Researcher: The target is a catechol 2,3-dioxygenase-like lactoylglutathione lyase family enzyme from Actinomycetota: MPLTELSTVVVPVRDQAAALAFYTGTLGLEKISDFTYDTGERWLEVAPPGQIISLCLVASEVTGVETGIAVCSDDLPGDLERFRAAGARVDDAPLEPGVVVVWAGAPLAGRPPQFRVWDPDGNSLLIVAQVP

The starting nanobody, numbered sequentially along its chain, is: QVQLVETGGGLVQPGGSLRLSCTASGFTSGKYNDNWVRQAPGKGLEWLSGIFRRGRSTSYADSVKGRFTISRDNAKNTLYLQMNSLQPDDTAVYFCARSEKFTRDMTPEDMDYWGQGTQVTVSS

Computed backbone of the complex, before any changes:
């Protein structure tokens, strides 16, 4: 049987409740799965509305990952300032094309406009302008 | 086009058992969780149970916990609800439904797709 679809991406977090507040409150994602297994572990997923792929916020003592996750924005400068105003660490300005920035093991192109955002546990995501 | 079709409803005496089935077709994504919801005569919708899209994690409303069991056969793409110890106030139209969400406080408003429903009547 062949593989069918991409499903979830793990984001390691120290405190699932605090992470949930960041991903839903600051980044504006929705909580789509939240339940506890019989063993006591909490399964927690967030995603933009209507998306097939989710972020699974998994409790871990090892965090600070360059996740490789890119999320599109339809107002990139507005989201940068909104995230900064909410207290999130973000790049000072959108990345400049032609300046080499290595992130998640690969160079970032800077095109379309893009910036990184860090969650409270030091994990980073790339926010990329939605091309019209 | 996506479709959910329930079967297995009918008339049963108090204390009896019934197993409902729901067959899904036309869905191209595996992101949906399976749920059962019912509507008793003259009442609003009541979420009963859900099963997580990736495994055996299940959840139940207090009203049916211990009496109803949700299960799924992925090979047959079929959802089941085993209903035991049925009482007259379990009389309702039973719907299978699919949701992108699977949380601790599921409500009927969380369902993205609905079947047509099957009637269960519990009467002496």
């Amino acid at each position: 049987m062949p593989l069918t679809e991409l499903s979830t991406v793990v984001v390691p977090v120290r405190d699932q409740a605090a992470a949930l507040a960041f991903y839903t409150g600051t980044l504006g994602l929705e909580k789509i799965s939240d339940f506890t297994y019989d063993t006591g572990e909490r399964w927690l997923e967030v995603a933009p509305p209507g998306q097939i792929i989710s972020l699974c916020l998994v409790a871990s003592e090892v965090t600070g990952v360059e996740t490789g996750i890119a999320v599109c924005s339809d107002d990139l400068p507005g989201d940068l300032e909104r995230f900064r105003a909410a207290g999130a660490r973000v790049d000072d300005a959108p990345l400049e094309p032609g300046v080499v920035v290595v992130w998640a093991g690969a160079p970032l192109a800077g095109r379309p406009p893009q910036f990184r955002v860090w969650d409270p546990d030091g994990n980073s995501l790339l926010i990329v302008a939605q091309v019209p | 086009q996506v479709q959910l079709v329930e079967t297995g409803g009918g008339l049963v005496q108090p204390g009896g058992s019934l197993r409902l089935s729901c067959t899904a077709s036309g869905f191209t994504s595996g992101k949906y969780n399976d749920n059962w919801v019912r509507q008793a005569p003259g009442k609003g919708l009541e979420w009963l149970s859900g099963i997580f899209r990736r495994g055996r994690s299940t959840s139940y409303a207090d009203s049916v916990k211990g009496r109803f069991t949700i299960s799924r056969d992925n090979a047959k793409n079929t959802l089941y609800l085993q209903m035991n110890s049925l009482q007259p106030d379990d009389t309702a139209v039973y719907f299978c439904a699919r949701s992108e969400k699977f949380t601790r406080d599921m409500t009927p408003e969380d369902m993205d797709y609905w079947g047509q429903g099957t009637q269960v009547t519990v009467s002496s």

Modeller: All structures and outcomes here are predicted rather than measured, and real binding may differ.

Researcher: In the binder's CDR1, S29 hydrogen-bonds to target E5. What does S29K do?

Modeller: It ranks lower than the starting design, our baseline. No reliable pose emerges, so loss of that bond is only a possible cause.

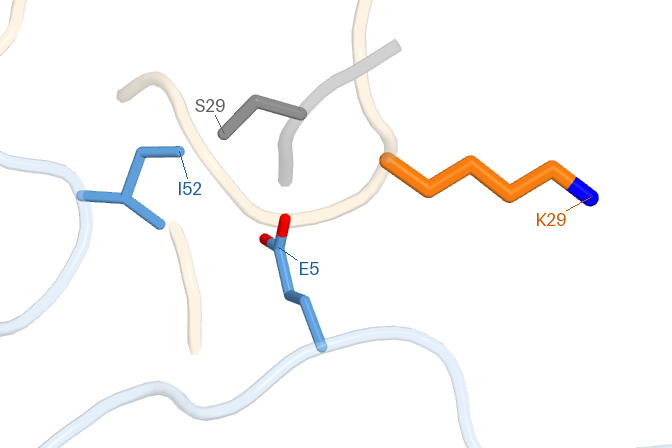
S29K overlaid on the earlier pose near target E5 and I52, with the old side chain gray, the new one orange and target residues blue. Each close-up shows one of several predicted models, with close polar atoms joined by dashes; the description keeps to bonds found in a majority of the models.

Researcher: F52 in CDR2 rests against target F35 and W43. What about F52V?

Modeller: Predicted binding is weaker. The variant's placement is uncertain, but valine may be too small to span both rings.

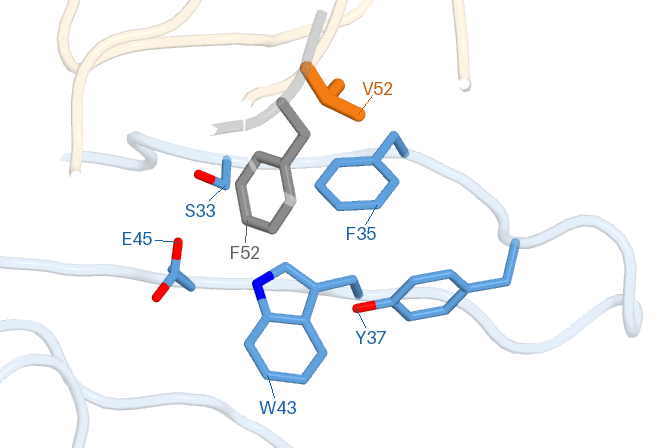
F52V with target F35, W43 and their neighbours.

Researcher: Next door, R53 hydrogen-bonds to target S33 and forms a salt bridge with E45. How does R53K fare?

Modeller: Predicted affinity falls, and the new contacts are unclear. The charge is preserved, so arginine's reach or hydrogen-bonding geometry may matter.

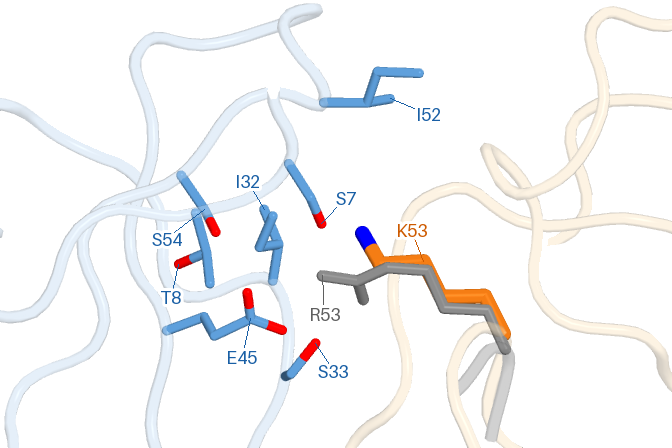
R53K among target residues including S33 and E45.

Researcher: Binder K31, in CDR1, touches target I52. F102, in CDR3, touches target F35 and pairs backbone to backbone with I32 and D34. And K31Y/F102W?

Modeller: That variant ranks lower. With two edits and no dependable pose, neither larger side chain can be singled out.

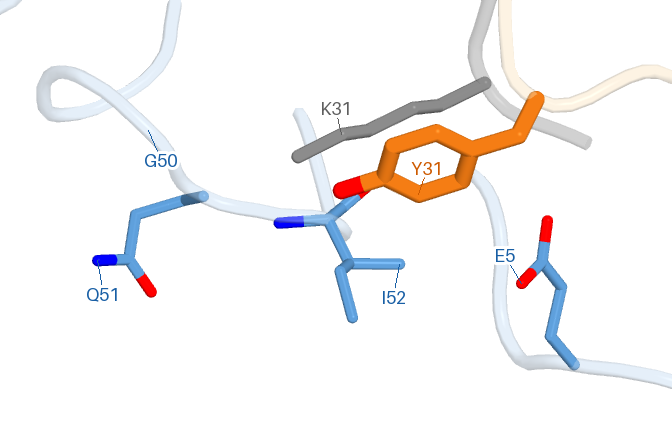
K31Y overlaid on the earlier pose near target E5, G50, Q51 and I52.

Researcher: S57 in CDR2 lies against target F35. What happens with S57M?

Modeller: The ranking is about level, so the baseline keeps serine. Methionine reaches target Y37 as well as F35, but binder T103 loses its packing against target D34, and binder R104 its backbone bond there. These changes may cancel.

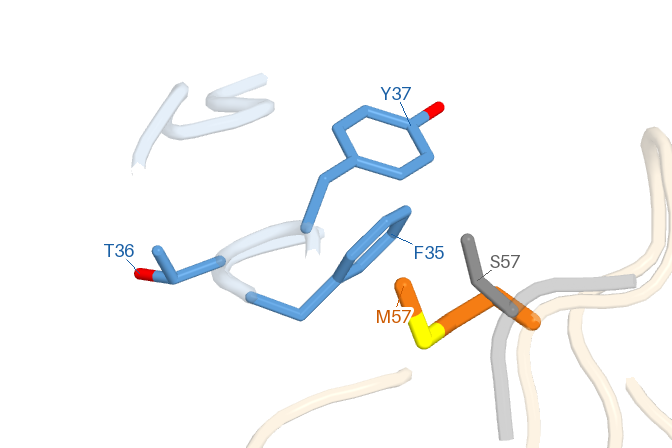
S57M beside target F35, T36 and Y37.

Researcher: R104 in CDR3 has that backbone bond and a salt bridge to target D34, hydrogen-bonds to T36, and sits near target R42. What does R104E give?

Modeller: Predicted affinity rises, and R104E enters the baseline. Glutamate keeps only the backbone bond to D34. Relieving repulsion from target R42 plausibly outweighs the lost side-chain bonds.

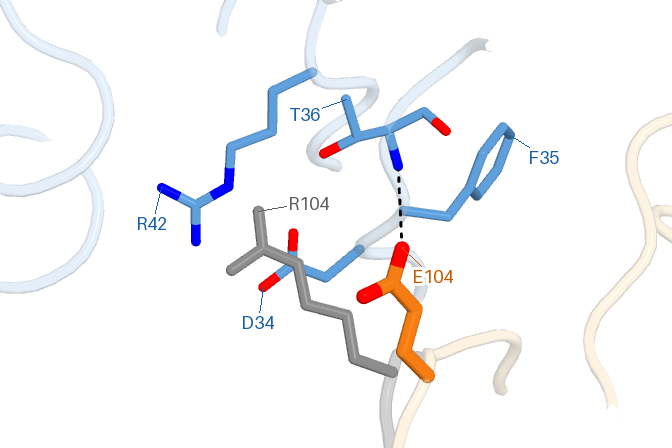
R104E with target D34, F35, T36 and R42.

Researcher: In CDR2, F52 contacts target F35 and W43, while R54 touches W43 and hydrogen-bonds to target S7. How about F52R/R54T?

Modeller: Predicted binding is far weaker, with no trustworthy pose. Stripping packing from the target's aromatic patch could explain it, though each edit's share is unknown.

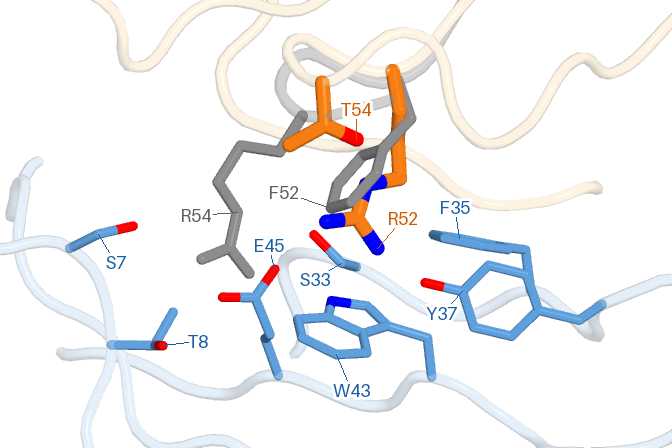
F52R/R54T overlaid on the earlier pose near target S7, F35 and W43.

Researcher: R56, also in CDR2, has no consistent partner on the target. Does R56D matter?

Modeller: It ranks far higher and is carried forward. Aspartate hydrogen-bonds to target Y37 and nestles against it, although binder K101 leaves target I32. A short hydrogen-bond acceptor probably suits this tyrosine better than a long, flexible arginine.

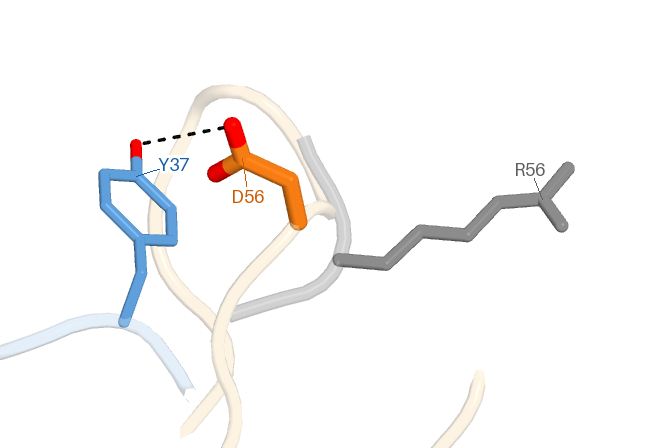
R56D beside target Y37.

Researcher: On this baseline, binder S29 still bonds to target E5. What does S29K do here?

Modeller: Predicted affinity falls. Lysine finds no lasting contact, and binder G30 loses its backbone bond to E5. Binder K101 and E104 gain packing against target I32 and F35, respectively, apparently too little to compensate.

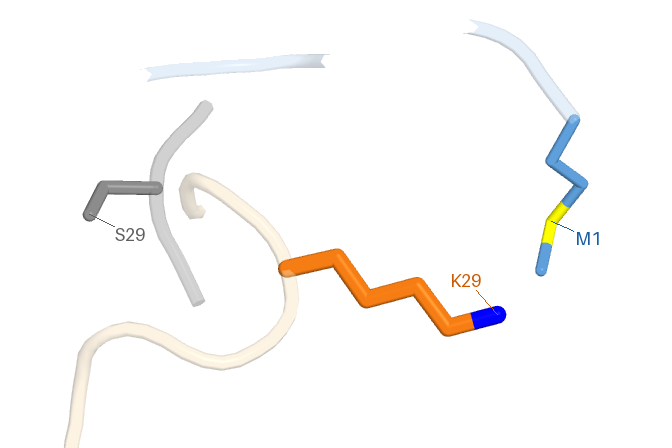
S29K near target M1, with the old binder overlaid on the new pose.

Researcher: And S29W, replacing the same E5-bonded serine with an aromatic residue?

Modeller: It ranks lower. Tryptophan has no stable partner, and both hydrogen bonds to E5 disappear. Binder K31 gains a salt bridge to E5 and binder E100 meets target I52, but the original bonds seem more valuable.

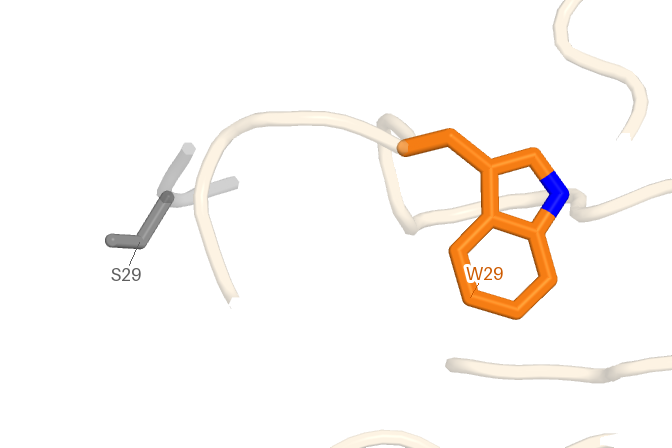
S29W, with the old binder overlaid on the new pose and no target residue close enough to draw.

Researcher: Binder R54 now only leans on target W43. What comes of R54L?

Modeller: Predicted binding is essentially unchanged, so the baseline stays. Leucine also covers W43, suggesting that this contact needs no charge. Binder K31 gains packing against target S7 and bonds to the S7 and I52 backbones, without evident benefit.

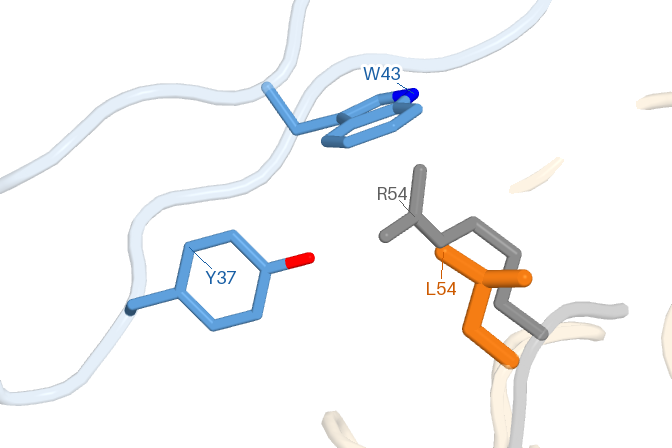
R54L beside target Y37 and W43.

Researcher: What about R54L/E100L, pairing that edit at target W43 with one in CDR3, where E100 only grazes target I32 and G50?

Modeller: Predicted binding is stronger, and both edits join the baseline. L54 keeps the W43 contact, and L100 settles against target I52. Binder K31 gains packing and a backbone bond at target S7, plus a salt bridge to target E45. Since R54L alone is neutral, E100L likely drives the gain, at least alongside L54, by giving I52 a nonpolar neighbour.

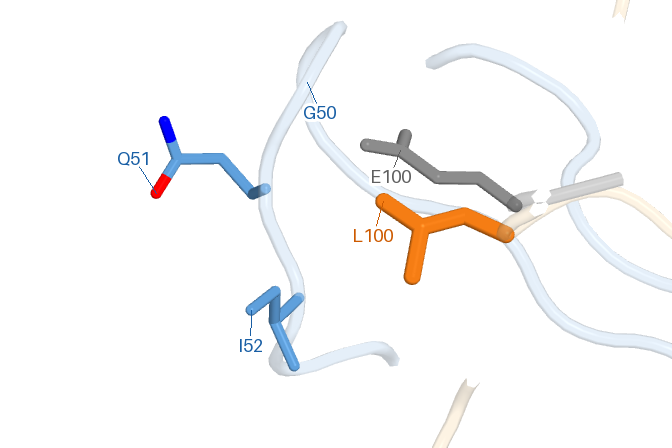
E100L with target G50, Q51 and I52.

Researcher: Binder F52 sits against target F35 and W43, and binder E104 now just brushes target D34. How does F52Y/E104K compare?

Modeller: It ranks lower. Tyrosine keeps the packing and hydrogen-bonds to target W43 and E45, while K104 hardly reaches D34. Binder Y32 gains contact with target I52, but binder K31 loses its E45 salt bridge and L54 leaves W43. The hydroxyl may disturb those neighbours, or positive charge at 104 may again be unfavourable.

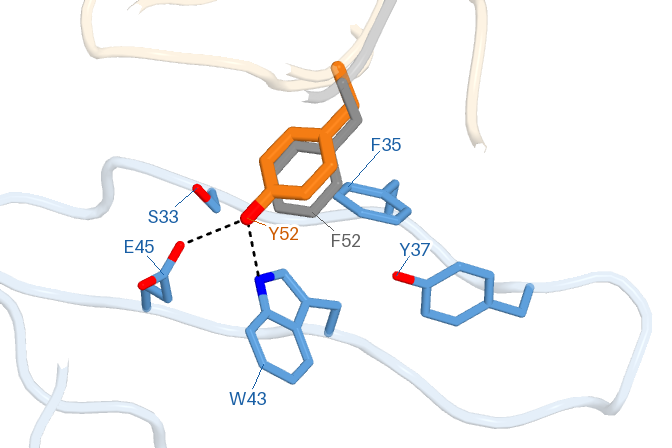
F52Y among target residues including F35, W43 and E45.

Researcher: With both leucines in place, how does S29W fare against the serine that bonds to target E5?

Modeller: Predicted binding weakens. Tryptophan makes no persistent contact, binder G30 loses its E5 bond, and binder K31 trades target S7 for E5. Binder F52 adds contact with target S33, but the rearranged CDR1 contacts probably cost more.

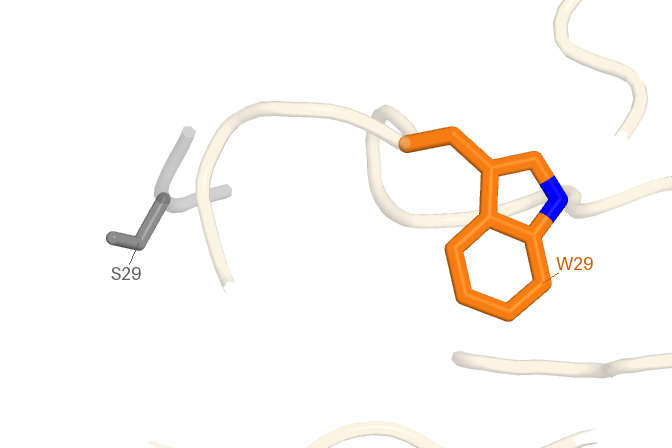
S29W, with the previous binder laid onto the new pose and no target residue within drawing range.

Researcher: Consider S29F/S57T, where the binder's serines respectively bond to target E5 and touch target F35.

Modeller: Predicted affinity falls sharply. Threonine retains the F35 contact, while F29 has no steady partner. Again G30 loses E5, and binder K31 shifts from target S7 to E5. That resemblance to S29W implicates S29F, although a cost from S57T cannot be excluded.

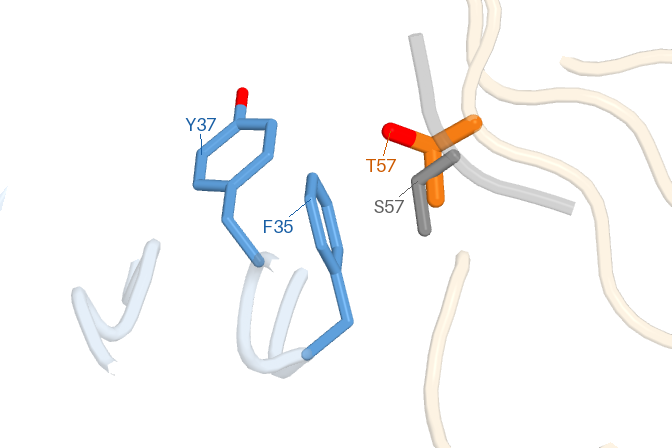
S57T beside target F35 and Y37.

Researcher: Binder D56 touches and bonds to target Y37, and K101 in CDR3 lies against target E30, forming a salt bridge. What does D56G/K101R do?

Modeller: The variant ranks lower. Glycine scarcely reaches Y37, and arginine rests on target I32 instead of E30. Either lost polar interaction could be responsible.

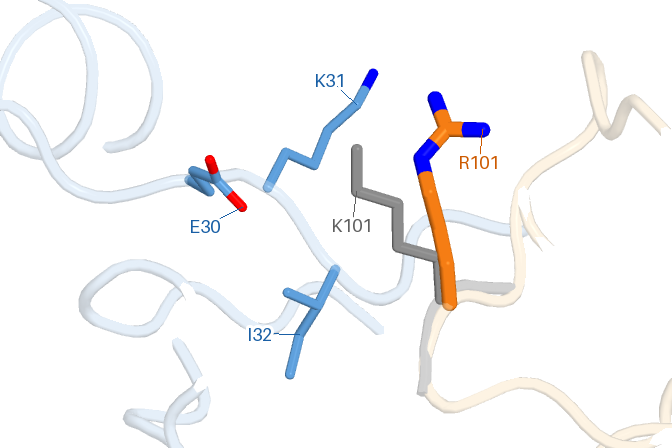
K101R with target E30, K31 and I32.

Researcher: Binder S29 bonds to target E5. Binder K31 now touches target S7 and I52, bonds to their backbones and to target S54, and pairs with E45. What about S29K/K31I?

Modeller: Predicted binding is much weaker. K29 touches E5 and I52 without a hydrogen bond, I31 keeps only the I52 packing, and binder L100 loses I52. Isoleucine cannot reproduce lysine's polar network, which probably adds to the cost seen for S29K alone.

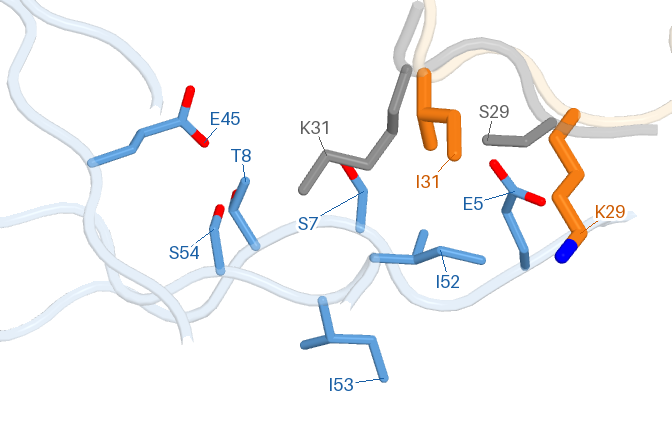
S29K/K31I near target E5, S7, E45, I52 and S54.

Researcher: Binder L100 contacts target I52. Does L100I change anything?

Modeller: Predicted affinity holds about steady, so leucine stays. Isoleucine touches both I32 and I52 on the target, and binder K101 also meets I32. Binder K31 loses its E45 salt bridge, perhaps offsetting the extra packing.

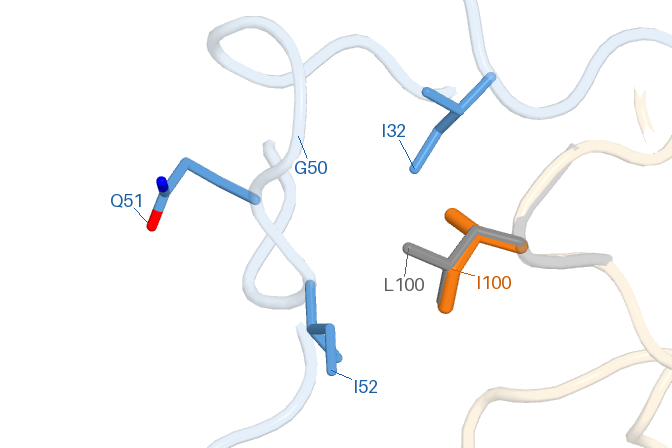
L100I with target I32, G50, Q51 and I52.

Researcher: Which design ranks highest overall?

Modeller: The one carrying R54L/R56D/E100L/R104E, which ranks far above the start and has a confidently predicted interface: QVQLVETGGGLVQPGGSLRLSCTASGFTSGKYNDNWVRQAPGKGLEWLSGIFRLGDSTSYADSVKGRFTISRDNAKNTLYLQMNSLQPDDTAVYFCARSLKFTEDMTPEDMDYWGQGTQVTVSS

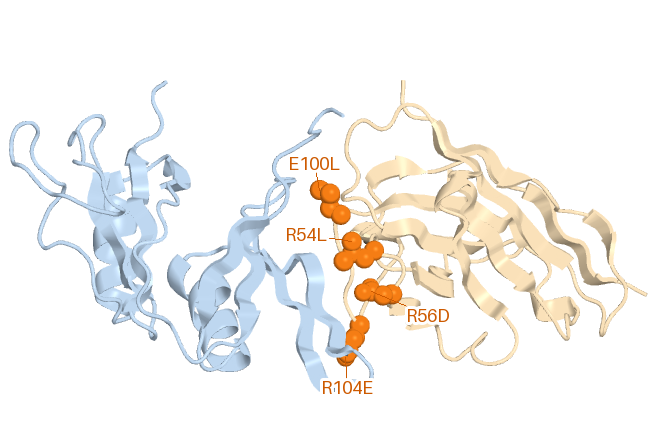
The whole final complex, with the target pale blue, the binder pale orange and side chains that differ from the start as orange spheres.

Researcher: What does this target want from a binder?

Modeller: In CDR1, the predictions favor a small polar serine at 29, bonding to target E5 alongside the G30 backbone, and lysine at 31 to reach target S7, E45, I52 and S54.

In CDR2, they favor phenylalanine at 52 against target F35 and W43, arginine at 53 for E45, and especially aspartate at 56 for Y37. Leucine or arginine serves at 54, and serine or methionine at 57.

In CDR3, they favor leucine or isoleucine at 100 against target I52, and glutamate over arginine at 104. Binder K101 pairs with target E30, and the F102 backbone with target I32 and D34, though no variant isolates either position.

They argue against long or bulky residues at 29, valine at 52 and lysine at 53. Paired edits also suggest avoiding arginine or tyrosine at 52, or giving up the polar contacts of binder K31 and D56.